# Substitutions in a nanobody against a ChrR-like cupin protein

The target is a ChrR-like cupin domain-containing protein from Rathayibacter.

Target sequence: MLNQSEHSVPVLFRTLANGGFGESALTFEPLTSDGRSGVEIHRLYTAAETGGSAAAVVRYLPGATAKTHRHTGHELIYVVSGELETEAGRHPAGSLLSLSPDSVHTPRSPLGCLALVVWEKAVQPL

Starting nanobody, numbered sequentially along the chain: DVQLQESGGGLVQAGGSLRLSCAASGSINKNTVLGWWRQAPGKEREFVARISMSGIAFLADSVKGRFTISIDSAENTLALQMNRLKPEDTAVYYCFALSLVFYWGQGTQVTVSS

This is the structural model for those sequences.
Amino acid sequence: MLNQSEHSVPVLFRTLANGGFGESALTFEPLTSDGRSGVEIHRLYTAAETGGSAAAVVRYLPGATAKTHRHTGHELIYVVSGELETEAGRHPAGSLLSLSPDSVHTPRSPLGCLALVVWEKAVQPL
Amino acid sequence: DVQLQESGGGLVQAGGSLRLSCAASGSINKNTVLGWWRQAPGKEREFVARISMSGIAFLADSVKGRFTISIDSAENTLALQMNRLKPEDTAVYYCFALSLVFYWGQGTQVTVSS
């Protein structure tokens, strides 16, 4: 029987059998930059580590806004819970957004949301 | 999982004050954010105020200067002090809790007569 080196694979959250969530691995910090109000982040990997790409779980508190952004790379946004608003409309839980390079958008979440965000290249504020 | 129970709603004349309370229980931790939504008849739900467990508050522009949000972290009790009430503040007020998903209570009616 071969022994395998096994990397730790942290579980950030999961749906429990009773329909609840575990939160033990998530640690949100404010994402404070010009134009943001009520946005929090749990970083998964960063541009400093990868040379460009980043991923995070982002929480928009109810009433949160972020300023208009320009992307230099692709961006994926999966809405885990709540609702994200963009120029393309309202995106409830289960929505997946795929944003092209050089796109510009101004996200809002009046009701709040939790989203997985993956950046090919880190977002530059406008 | 979180349970929320609002109280303190009622009828008040314009210019008056009310204080809403929300008892929160269940899976409350330092990452939980508490707050208030409201919904007037025929309108979409509107954010009113939120507060972190460390006491950092944020209020909607429509209520800034008139409403104050606070939390008693020892009792997990959320309060909304509403002063200088206007008829436009008439709505059902819902307490909410946010961790990974949203929880809210059954709501409490606030009616502001002119």
């Amino acid at each position: 029987m071969l022994n395998q080196s096994e990397h730790s694979v942290p579980v950030l959250f999961r749906t429990l059998a009773n329909g609840g969530f575990g939160e033990s691995a998530l640690t949100f910090e404010p994402l404070t930059s010009d134009g943001r109000s009520g946005v929090e982040i749990h970083r998964l990997y960063t541009a400093a580590e990868t040379g460009g790409s980043a991923a995070a779980v982002v929480r928009y508190l109810p009433g949160a806004t972020a300023k208009t952004h320009r992307h230099t790379g692709h961006e994926l946004i999966y809405v885990v819970s709540g609702e994200l608003e963009t120029e393309a409309g309202r995106h409830p839980a289960g929505s997946l957004l795929s944003l092209s390079p050089d796109s510009v958008h101004t996200p809002r979440s009046p009701l709040g949301c939790l989203a997985l965000v993956v950046w090919e290249k880190a977002v530059q504020p406008l | 999982d979180v349970q929320l129970q609002e109280s303190g709603g009622g009828l008040v004349q314009a210019g008056g004050s009310l204080r809403l309370s929300c008892a929160a229980s269940g899976s409350i931790n330092k990452n939980t954010v508490l707050g208030w939504w409201r919904q007037a008849p025929g309108k979409e739900r509107e954010f009113v105020a939120r507060i972190s467990m460390s006491g950092i508050a944020f209020l909607a522009d429509s209520v800034k200067g008139r409403f104050t949000i606070s939390i008693d972290s020892a009792e997990n009790t959320l309060a909304l002090q509403m002063n200088r009430l206007k008829p436009e503040d008439t709505a059902v007020y819902y307490c909410f809790a946010l961790s990974l998903v949203f929880y809210w209570g059954q709501g409490t009616q606030v009616t502001v007569s002119s």

All structures and binding changes described here come from computation, not from experiment.

## Step 1: Arg50Thr

The starting nanobody is our first working design. Its Arg50, in CDR2, lies against the target's Leu61 and hydrogen-bonds to the backbone of Pro62. With Arg50Thr, the predicted hold of the binder on the target loosens sharply. The variant cannot be placed reliably and is dropped. Threonine is probably too short to reach that backbone.

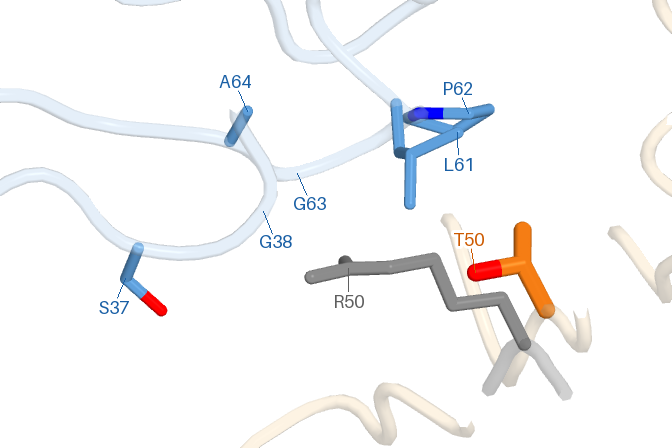
Arg50Thr near Leu61, Pro62 and Gly63, with the old side chain in gray, the new one in orange and target residues in blue. Each close-up shows one of several predicted models, with close polar atoms joined by dashes; the text counts only contacts that most of the models share.

## Step 2: Phe96Arg and Val101Phe

In CDR3, Phe96 rests on the target's Pro62, and Val101 on its Phe21. Once both substitutions are introduced, the modelled interaction weakens. No dependable pose emerges, and the pair is set aside. A charge may fit poorly against the proline ring, but either substitution could be responsible.

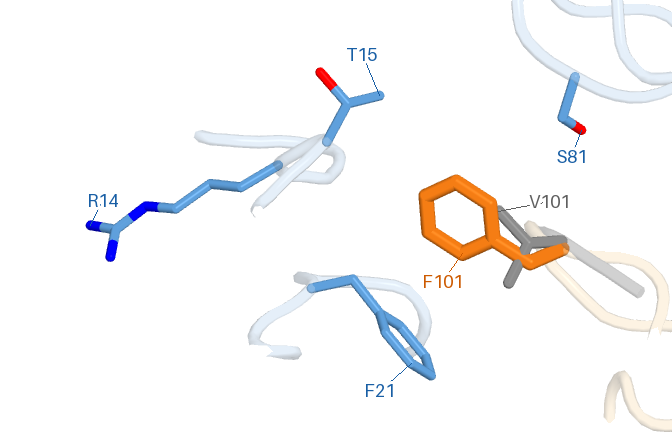
Val101Phe beside the target's Thr15, Phe21 and Ser81.

## Step 3: Asn29Leu, Phe96Tyr and Leu98Asn

Asn29, in CDR1, hydrogen-bonds to the target's Glu23. In CDR3, Phe96 contacts the target's Pro62, and Leu98 its Arg59 and Leu61. As a result of these substitutions, predicted affinity decreases greatly. The binding geometry becomes uncertain, and none is kept. Together they remove a hydrogen-bonding side chain and add polar groups at nonpolar contacts, both plausible costs.

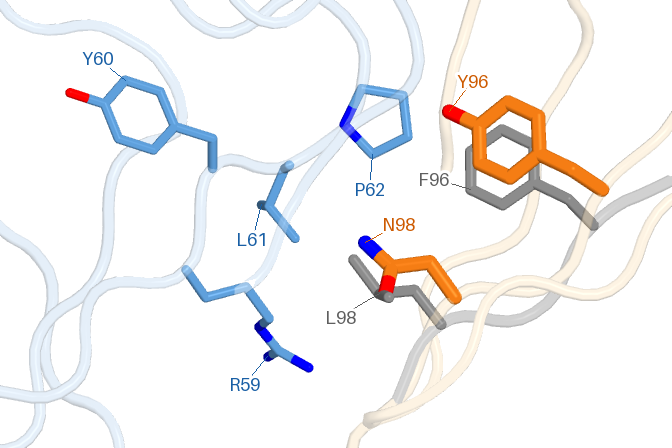
Leu98Asn and Phe96Tyr along the target's Arg59 to Pro62.

## Step 4: Arg50Lys, Leu98Pro and Phe102Ala

Arg50 and Leu98 both touch the target's Leu61, while Phe102, in CDR3, covers its Pro62, Leu111 and Gly112. According to the structural model, this combination greatly decreases binding. It yields no trustworthy pose and is discarded. Proline could distort CDR3 and lysine might miss arginine's hydrogen bond, but the effects cannot be separated.

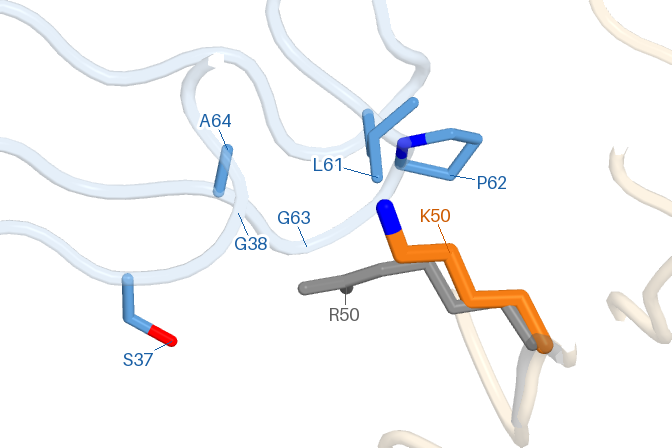
Arg50Lys, laid onto the working design's pose, near the target's Leu61 and Pro62.

## Step 5: Phe58Met, Phe96Met and Phe102Asn

Phe58, in CDR2, only grazes the target's Ser37, whereas Phe96 and Phe102 both meet its Pro62. Incorporating these substitutions is expected to reduce affinity severely. The model settles on no clear placement, and the working design stands. Aromatic rings stack well on proline, so removing both from around Pro62 may contribute.

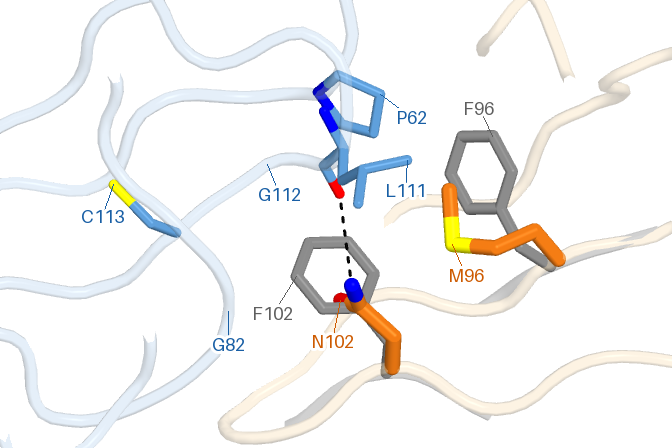
Phe102Asn and Phe96Met near the target's Pro62, Leu111 and Gly112.

## Step 6: Phe58Leu and Phe102Leu

Here the ring brushing the target's Ser37 and the ring over its Pro62, Leu111 and Gly112 both become leucine. With this pair, the binder's computed hold loosens drastically. The pose is again unreliable, and neither is retained. The contacts do not explain so large a loss from substitutions that stay hydrophobic.

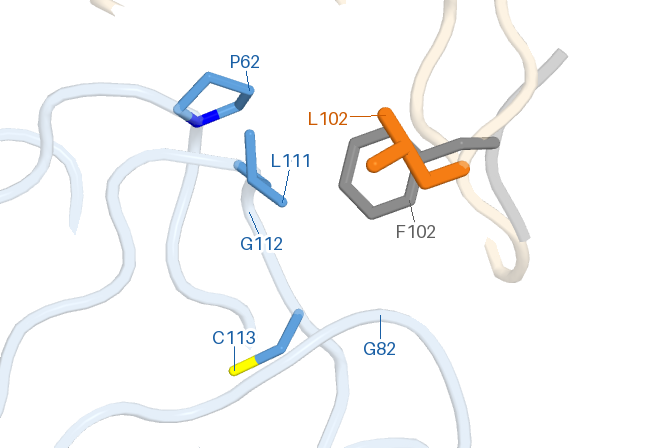
Phe102Leu facing the target's Pro62, Leu111 and Gly112.

## Step 7: Arg50Lys and Ser99Val

Arg50 reaches the target's Leu61 and Pro62, and Ser99, in CDR3, bonds through its backbone to the target's Arg59. Once these substitutions are introduced, the predicted interaction weakens greatly. Without a credible pose, the variant is dropped. Arg50 is a suspect, since lysine keeps the charge but lacks arginine's flat hydrogen-bonding group, though Ser99Val may also contribute.

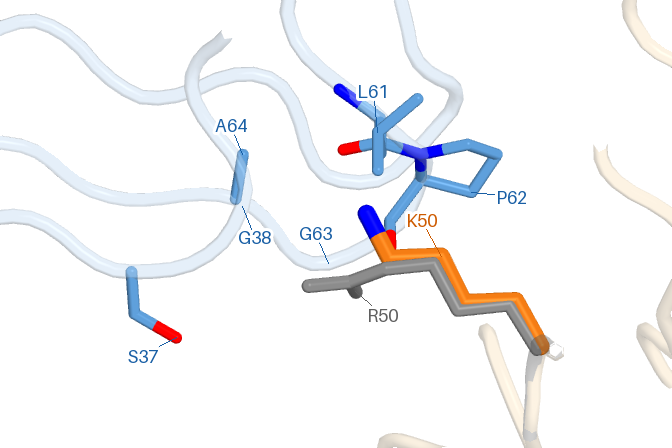
Arg50Lys, superimposed on the working design's pose, beside the target's Leu61, Pro62 and Gly63.

## Step 8: Phe102Trp

A larger aromatic replaces Phe102 where it meets the target's Pro62, Leu111 and Gly112. As a result of Phe102Trp, predicted affinity holds about level. Tryptophan leaves Pro62, contacts Ser81, Leu111, Gly112 and Cys113, and hydrogen-bonds to the Leu111 backbone. The gains may simply offset the loss, and the working design stays as it is.

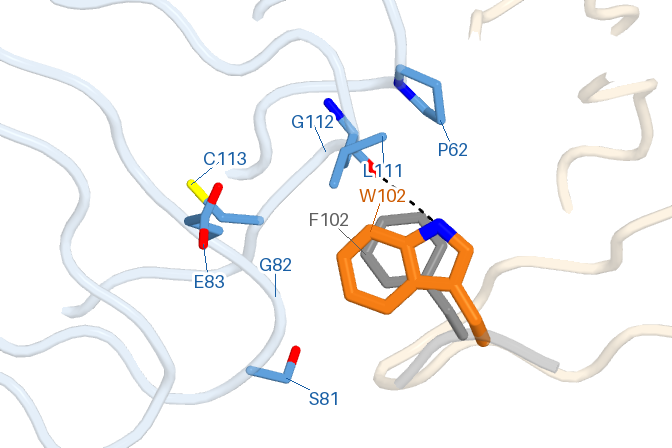
Phe102Trp among the target's Pro62, Ser81 and Leu111 to Cys113.

## Step 9: Val101Arg and Phe102Val

Val101 sits against the target's Phe21, and its neighbor Phe102 against Pro62, Leu111 and Gly112. According to the structural model, the pair increases binding, and both enter the working design.

Arg101 hydrogen-bonds to the backbone of the target's Gly19, while Val102 just brushes Leu111. Arginine's reach plausibly suits a loop with accessible backbone carbonyls, although neither substitution is tested alone. Position 102 evidently can do without a ring in this setting, which cautions against blaming it alone for earlier losses.

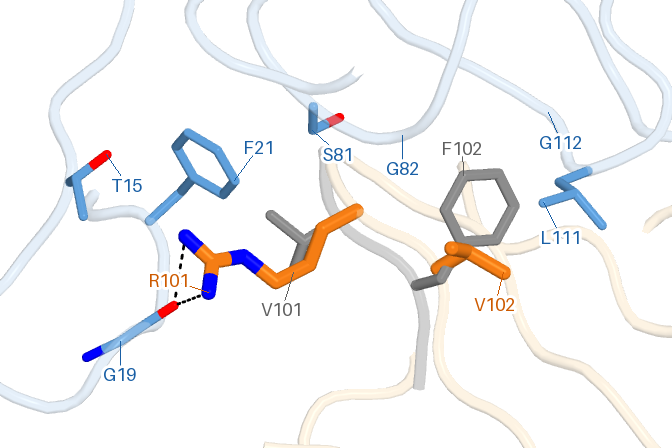
Val101Arg and Phe102Val near the target's Gly19, Phe21 and Leu111.

## Step 10: Leu98Phe

Leu98 lies against the target's Arg59 and Leu61. Incorporating Leu98Phe is predicted to boost affinity greatly, and it is carried forward.

Phe98 keeps those contacts, extends to Pro62, Gly112 and Cys113, and forms a backbone hydrogen bond to Arg59. Elsewhere, the binder's Asn31 gains contact with the target's Phe28, and its Arg45 loses contact with Leu111. The broad ring probably fills space that leucine leaves open, bridging two segments of the target.

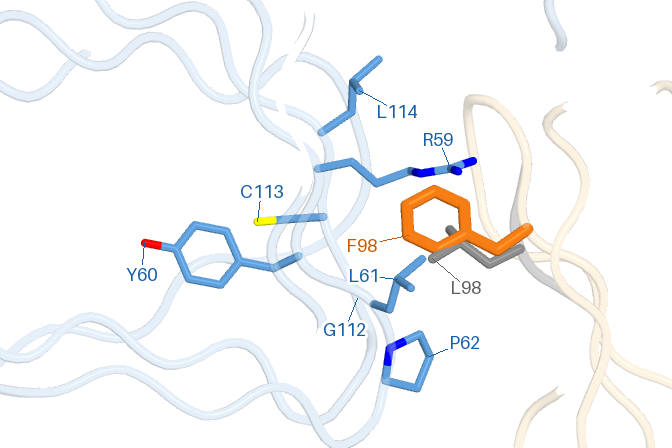
Leu98Phe between the target's Arg59 to Pro62 and Gly112 to Leu114.

## Step 11: Ser52Asp, Ser99Phe and Tyr103Ile

Ser52, in CDR2, has no stable target contact. In CDR3, Ser99 makes its backbone bond to the target's Arg59, and Tyr103 skims its Gly20. With these substitutions, the modelled hold tightens, and all three join the working design.

Phe99 keeps the backbone bond and nestles against the target's Phe21, Ser24 and Phe28. Ile103 contacts Gly19 and Phe21, while Asp52 finds no steady partner. The binder's Asp1 now meets the target's Asn18, and Val2 and Thr32 meet Phe21. In exchange, the binder's Leu100 and Arg101 leave Phe21, and Asn31 leaves Phe28. Better nonpolar packing around the target's aromatic rings is the likely gain, though no single substitution can claim it.

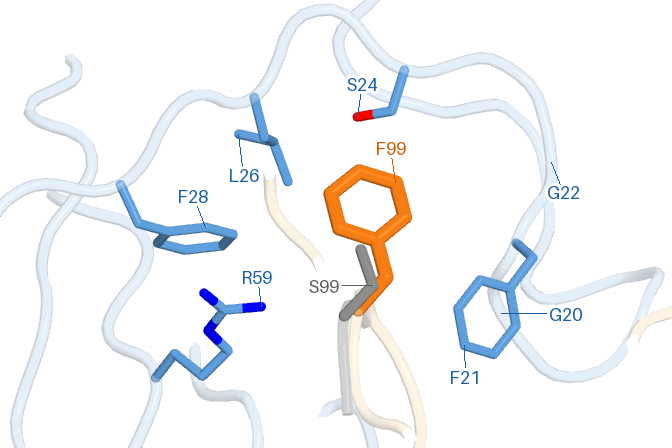
Ser99Phe beside the target's Phe21, Ser24, Phe28 and Arg59.

## Step 12: Lys30Ser and Asn31Ser

In CDR1, Lys30 makes no lasting contact. Asn31 hydrogen-bonds to the backbone of the target's Leu26 and, through its own backbone, to Arg59. Once both become serine, the predicted interaction persists essentially unaltered. Ser30 stays unengaged, and Ser31 keeps only the Arg59 bond, suggesting that the Leu26 bond adds little. The pair is not adopted.

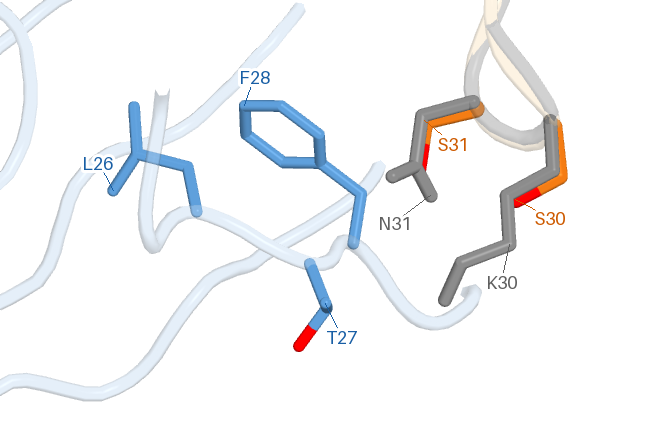
Asn31Ser and Lys30Ser near the target's Leu26, Thr27 and Phe28.

## Step 13: Ser54Gly

Ser54, in CDR2, has no consistent contact with the target. After Ser54Gly, computed affinity holds roughly steady. Glycine makes no such contact either, so the position probably lies outside the interface. The working design keeps serine.

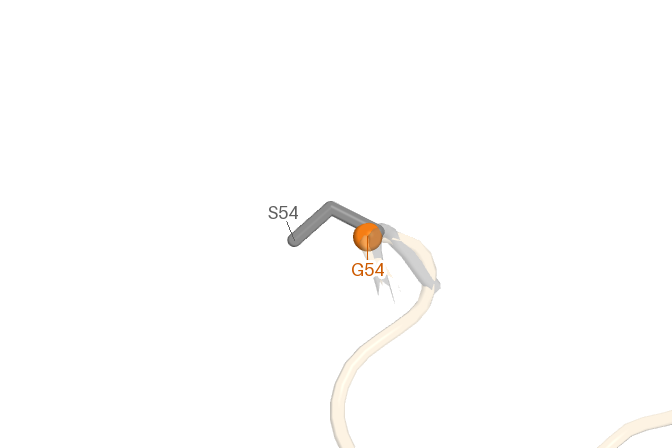
Ser54Gly, with no target residue close enough to be drawn.

## Step 14: Arg50Met

Arg50 combines contact with the target's Leu61 and a hydrogen bond to the Pro62 backbone. According to the structural model, Arg50Met decreases binding substantially, so it is rejected.

Methionine still touches Leu61 but cannot donate the hydrogen bond. The binder also loses Asp1's contact with Asn18, Phe47's with Pro62, and Glu44's salt bridge to Arg90. Nonpolar length alone appears insufficient, and arginine's polar tip may help position the whole interface.

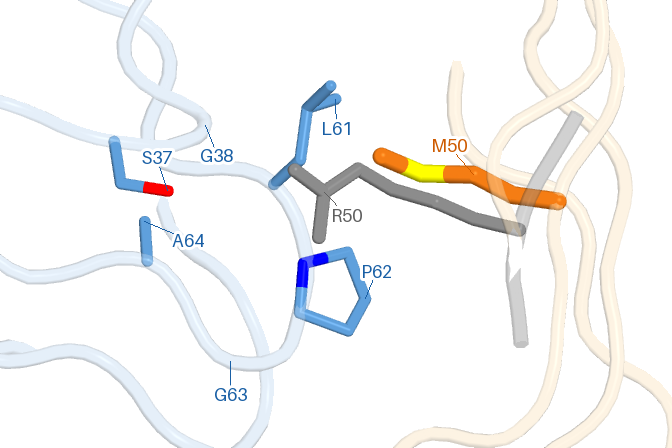
Arg50Met against the target's Leu61, Pro62 and Gly63.

## Step 15: Arg50Lys and Phe96Gly

Both original residues engage the target's Pro62, Arg50 by hydrogen bonding and Phe96 by packing. Incorporating the pair is expected to reduce affinity steeply, and neither is kept.

Lys50 still touches the target's Leu61 but forms a salt bridge with Glu40 in place of the Pro62 bond, and Gly96 has no steady contact. The binder's Trp37 trades Leu111 for a bond to the Pro62 backbone, Glu44 switches from Arg90 to Arg108, Asn31 gains Thr27, and Asp1 leaves Asn18. The interface seems to shift, with the new contacts failing to compensate for the old.

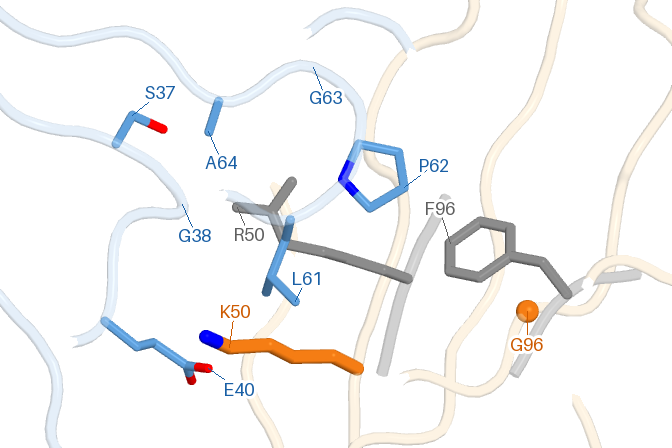
Arg50Lys and Phe96Gly near the target's Glu40, Leu61 and Pro62.

## Step 16: Ser27Gly and Phe98Leu

Ser27, in CDR1, lightly touches the target's Phe21, while Phe98 spans its Arg59, Leu61, Pro62, Gly112 and Cys113. With these substitutions, the predicted hold loosens, and both are discarded. Gly27 loses touch with the target. Leu98 retains only the packing against Arg59 and Leu61, without the backbone bond. This reversal of step 10 probably explains the loss, although Ser27Gly may share in it.

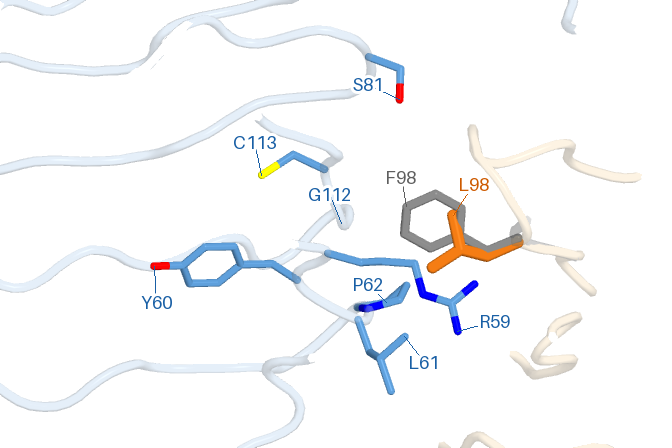
Phe98Leu near the target's Arg59, Leu61, Pro62, Gly112 and Cys113.

## Step 17: Asn31Ser

Asn31, which bonds to the target's Leu26 and Arg59, now changes alone. Once Asn31Ser is introduced, the modelled interaction remains much the same. As in step 12, only the bond from the binder's backbone to Arg59 survives, and such a bond needs no particular side chain. The working design retains asparagine.

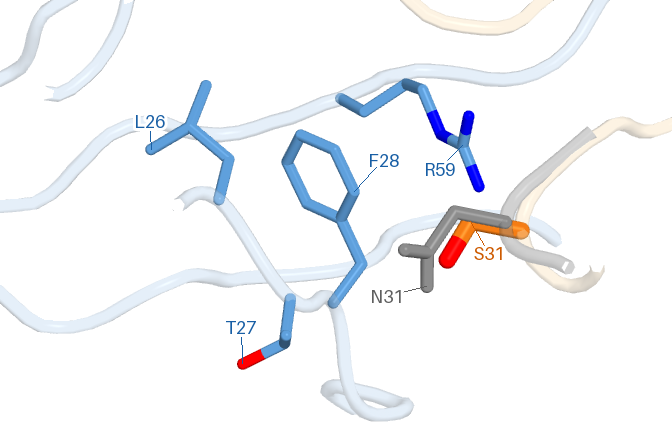
Asn31Ser beside the target's Leu26, Phe28 and Arg59.

## Step 18: Thr32Ile

Thr32, in CDR1, leans on the target's Phe21. As a result of Thr32Ile, predicted affinity decreases, and threonine stays. Isoleucine touches the same ring, so the contacts offer no explanation. Extra bulk or the missing hydroxyl might disturb the binder's loop.

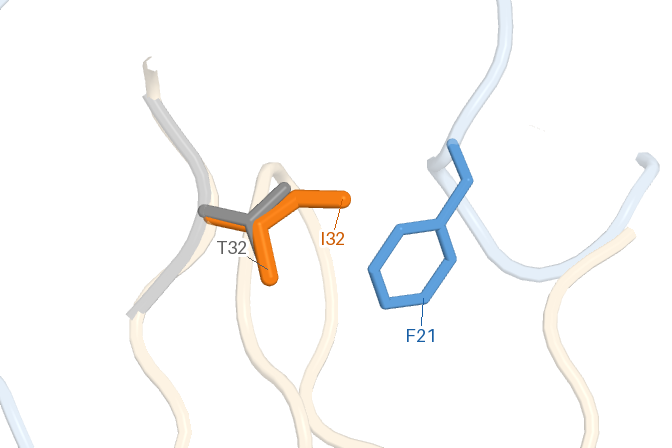
Thr32Ile next to the target's Phe21.

## Step 19: Ser27Asn and Arg50Gly

Ser27 grazes the target's Phe21, and Arg50 holds its Leu61 and Pro62. According to the structural model, this pair greatly decreases binding, and it is dropped.

Asn27 forms a backbone-to-backbone hydrogen bond with Phe21, but Gly50 makes no stable contact. The binder's Phe58 and Asn31 pick up Leu61 and Phe28, respectively, while its Asp52 comes near the like-charged Glu40. Its Arg45 and Phe47 lose Leu111 and Gly63, and Phe98 loses its bond to Arg59. Removing Arg50 is the likelier cause, given steps 1 and 14.

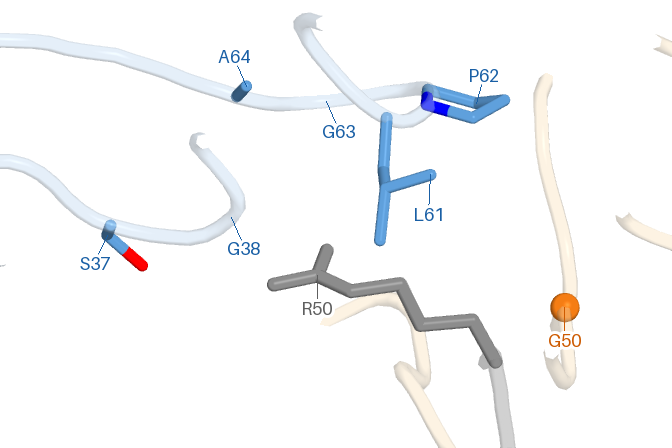
Arg50Gly near the target's Leu61, Pro62 and Gly63.

## The resulting design

The best design is the one reached in step 11, carrying Ser52Asp, Leu98Phe, Ser99Phe, Val101Arg, Phe102Val and Tyr103Ile. It is predicted to bind far better than the starting nanobody, and its interface is modelled with confidence.

Its sequence: DVQLQESGGGLVQAGGSLRLSCAASGSINKNTVLGWWRQAPGKEREFVARIDMSGIAFLADSVKGRFTISIDSAENTLALQMNRLKPEDTAVYYCFAFFLRVIWGQGTQVTVSS

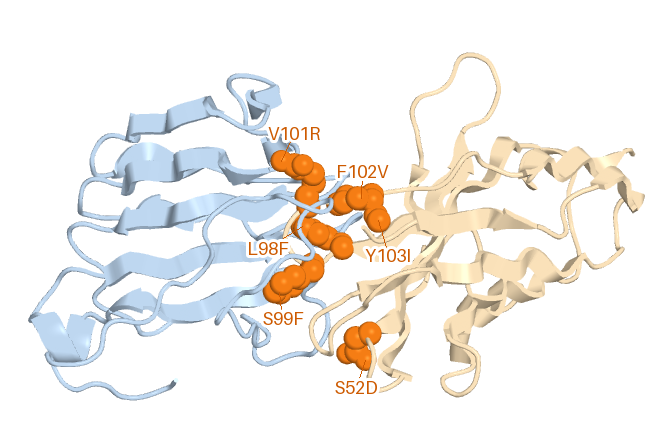
The whole complex, with the target in pale blue, the binder in pale orange and side chains that differ from the start as orange spheres.

## What this target wants from a binder

The predictions favor a binder that encloses the target's Arg59 to Pro62 segment. Arginine at binder position 50 supplies both packing and a hydrogen bond there, and every variant replacing it fares much worse. Phenylalanine at 98, the clearest single gain, links this segment to the target's Gly112 and Cys113. Phe96 also seems worth keeping against Pro62, although it is never changed alone. Around them, the binder's Val33, Trp37, Arg45 and Phe47 add packing in the final model, and Glu44 pairs with the target's Arg90.

Over the target's Phe13 to Phe28 region, the predictions favor nonpolar CDR3 side chains: Phe99, the unchanged Leu100, and Ile103. Beside them, Arg101 ends up hydrogen-bonded to the backbone of the target's Leu16. The evidence for positions 99, 101 and 103 comes from combined substitutions.

Binder positions 30, 31 and 54 tolerate the small residues tried, and 102 accepts tryptophan, or valine alongside Arg101. The predictions argue against replacing Arg50, even with lysine, shrinking Phe98, or putting isoleucine at 32. An added hydrogen bond or salt bridge does not by itself ensure higher predicted affinity.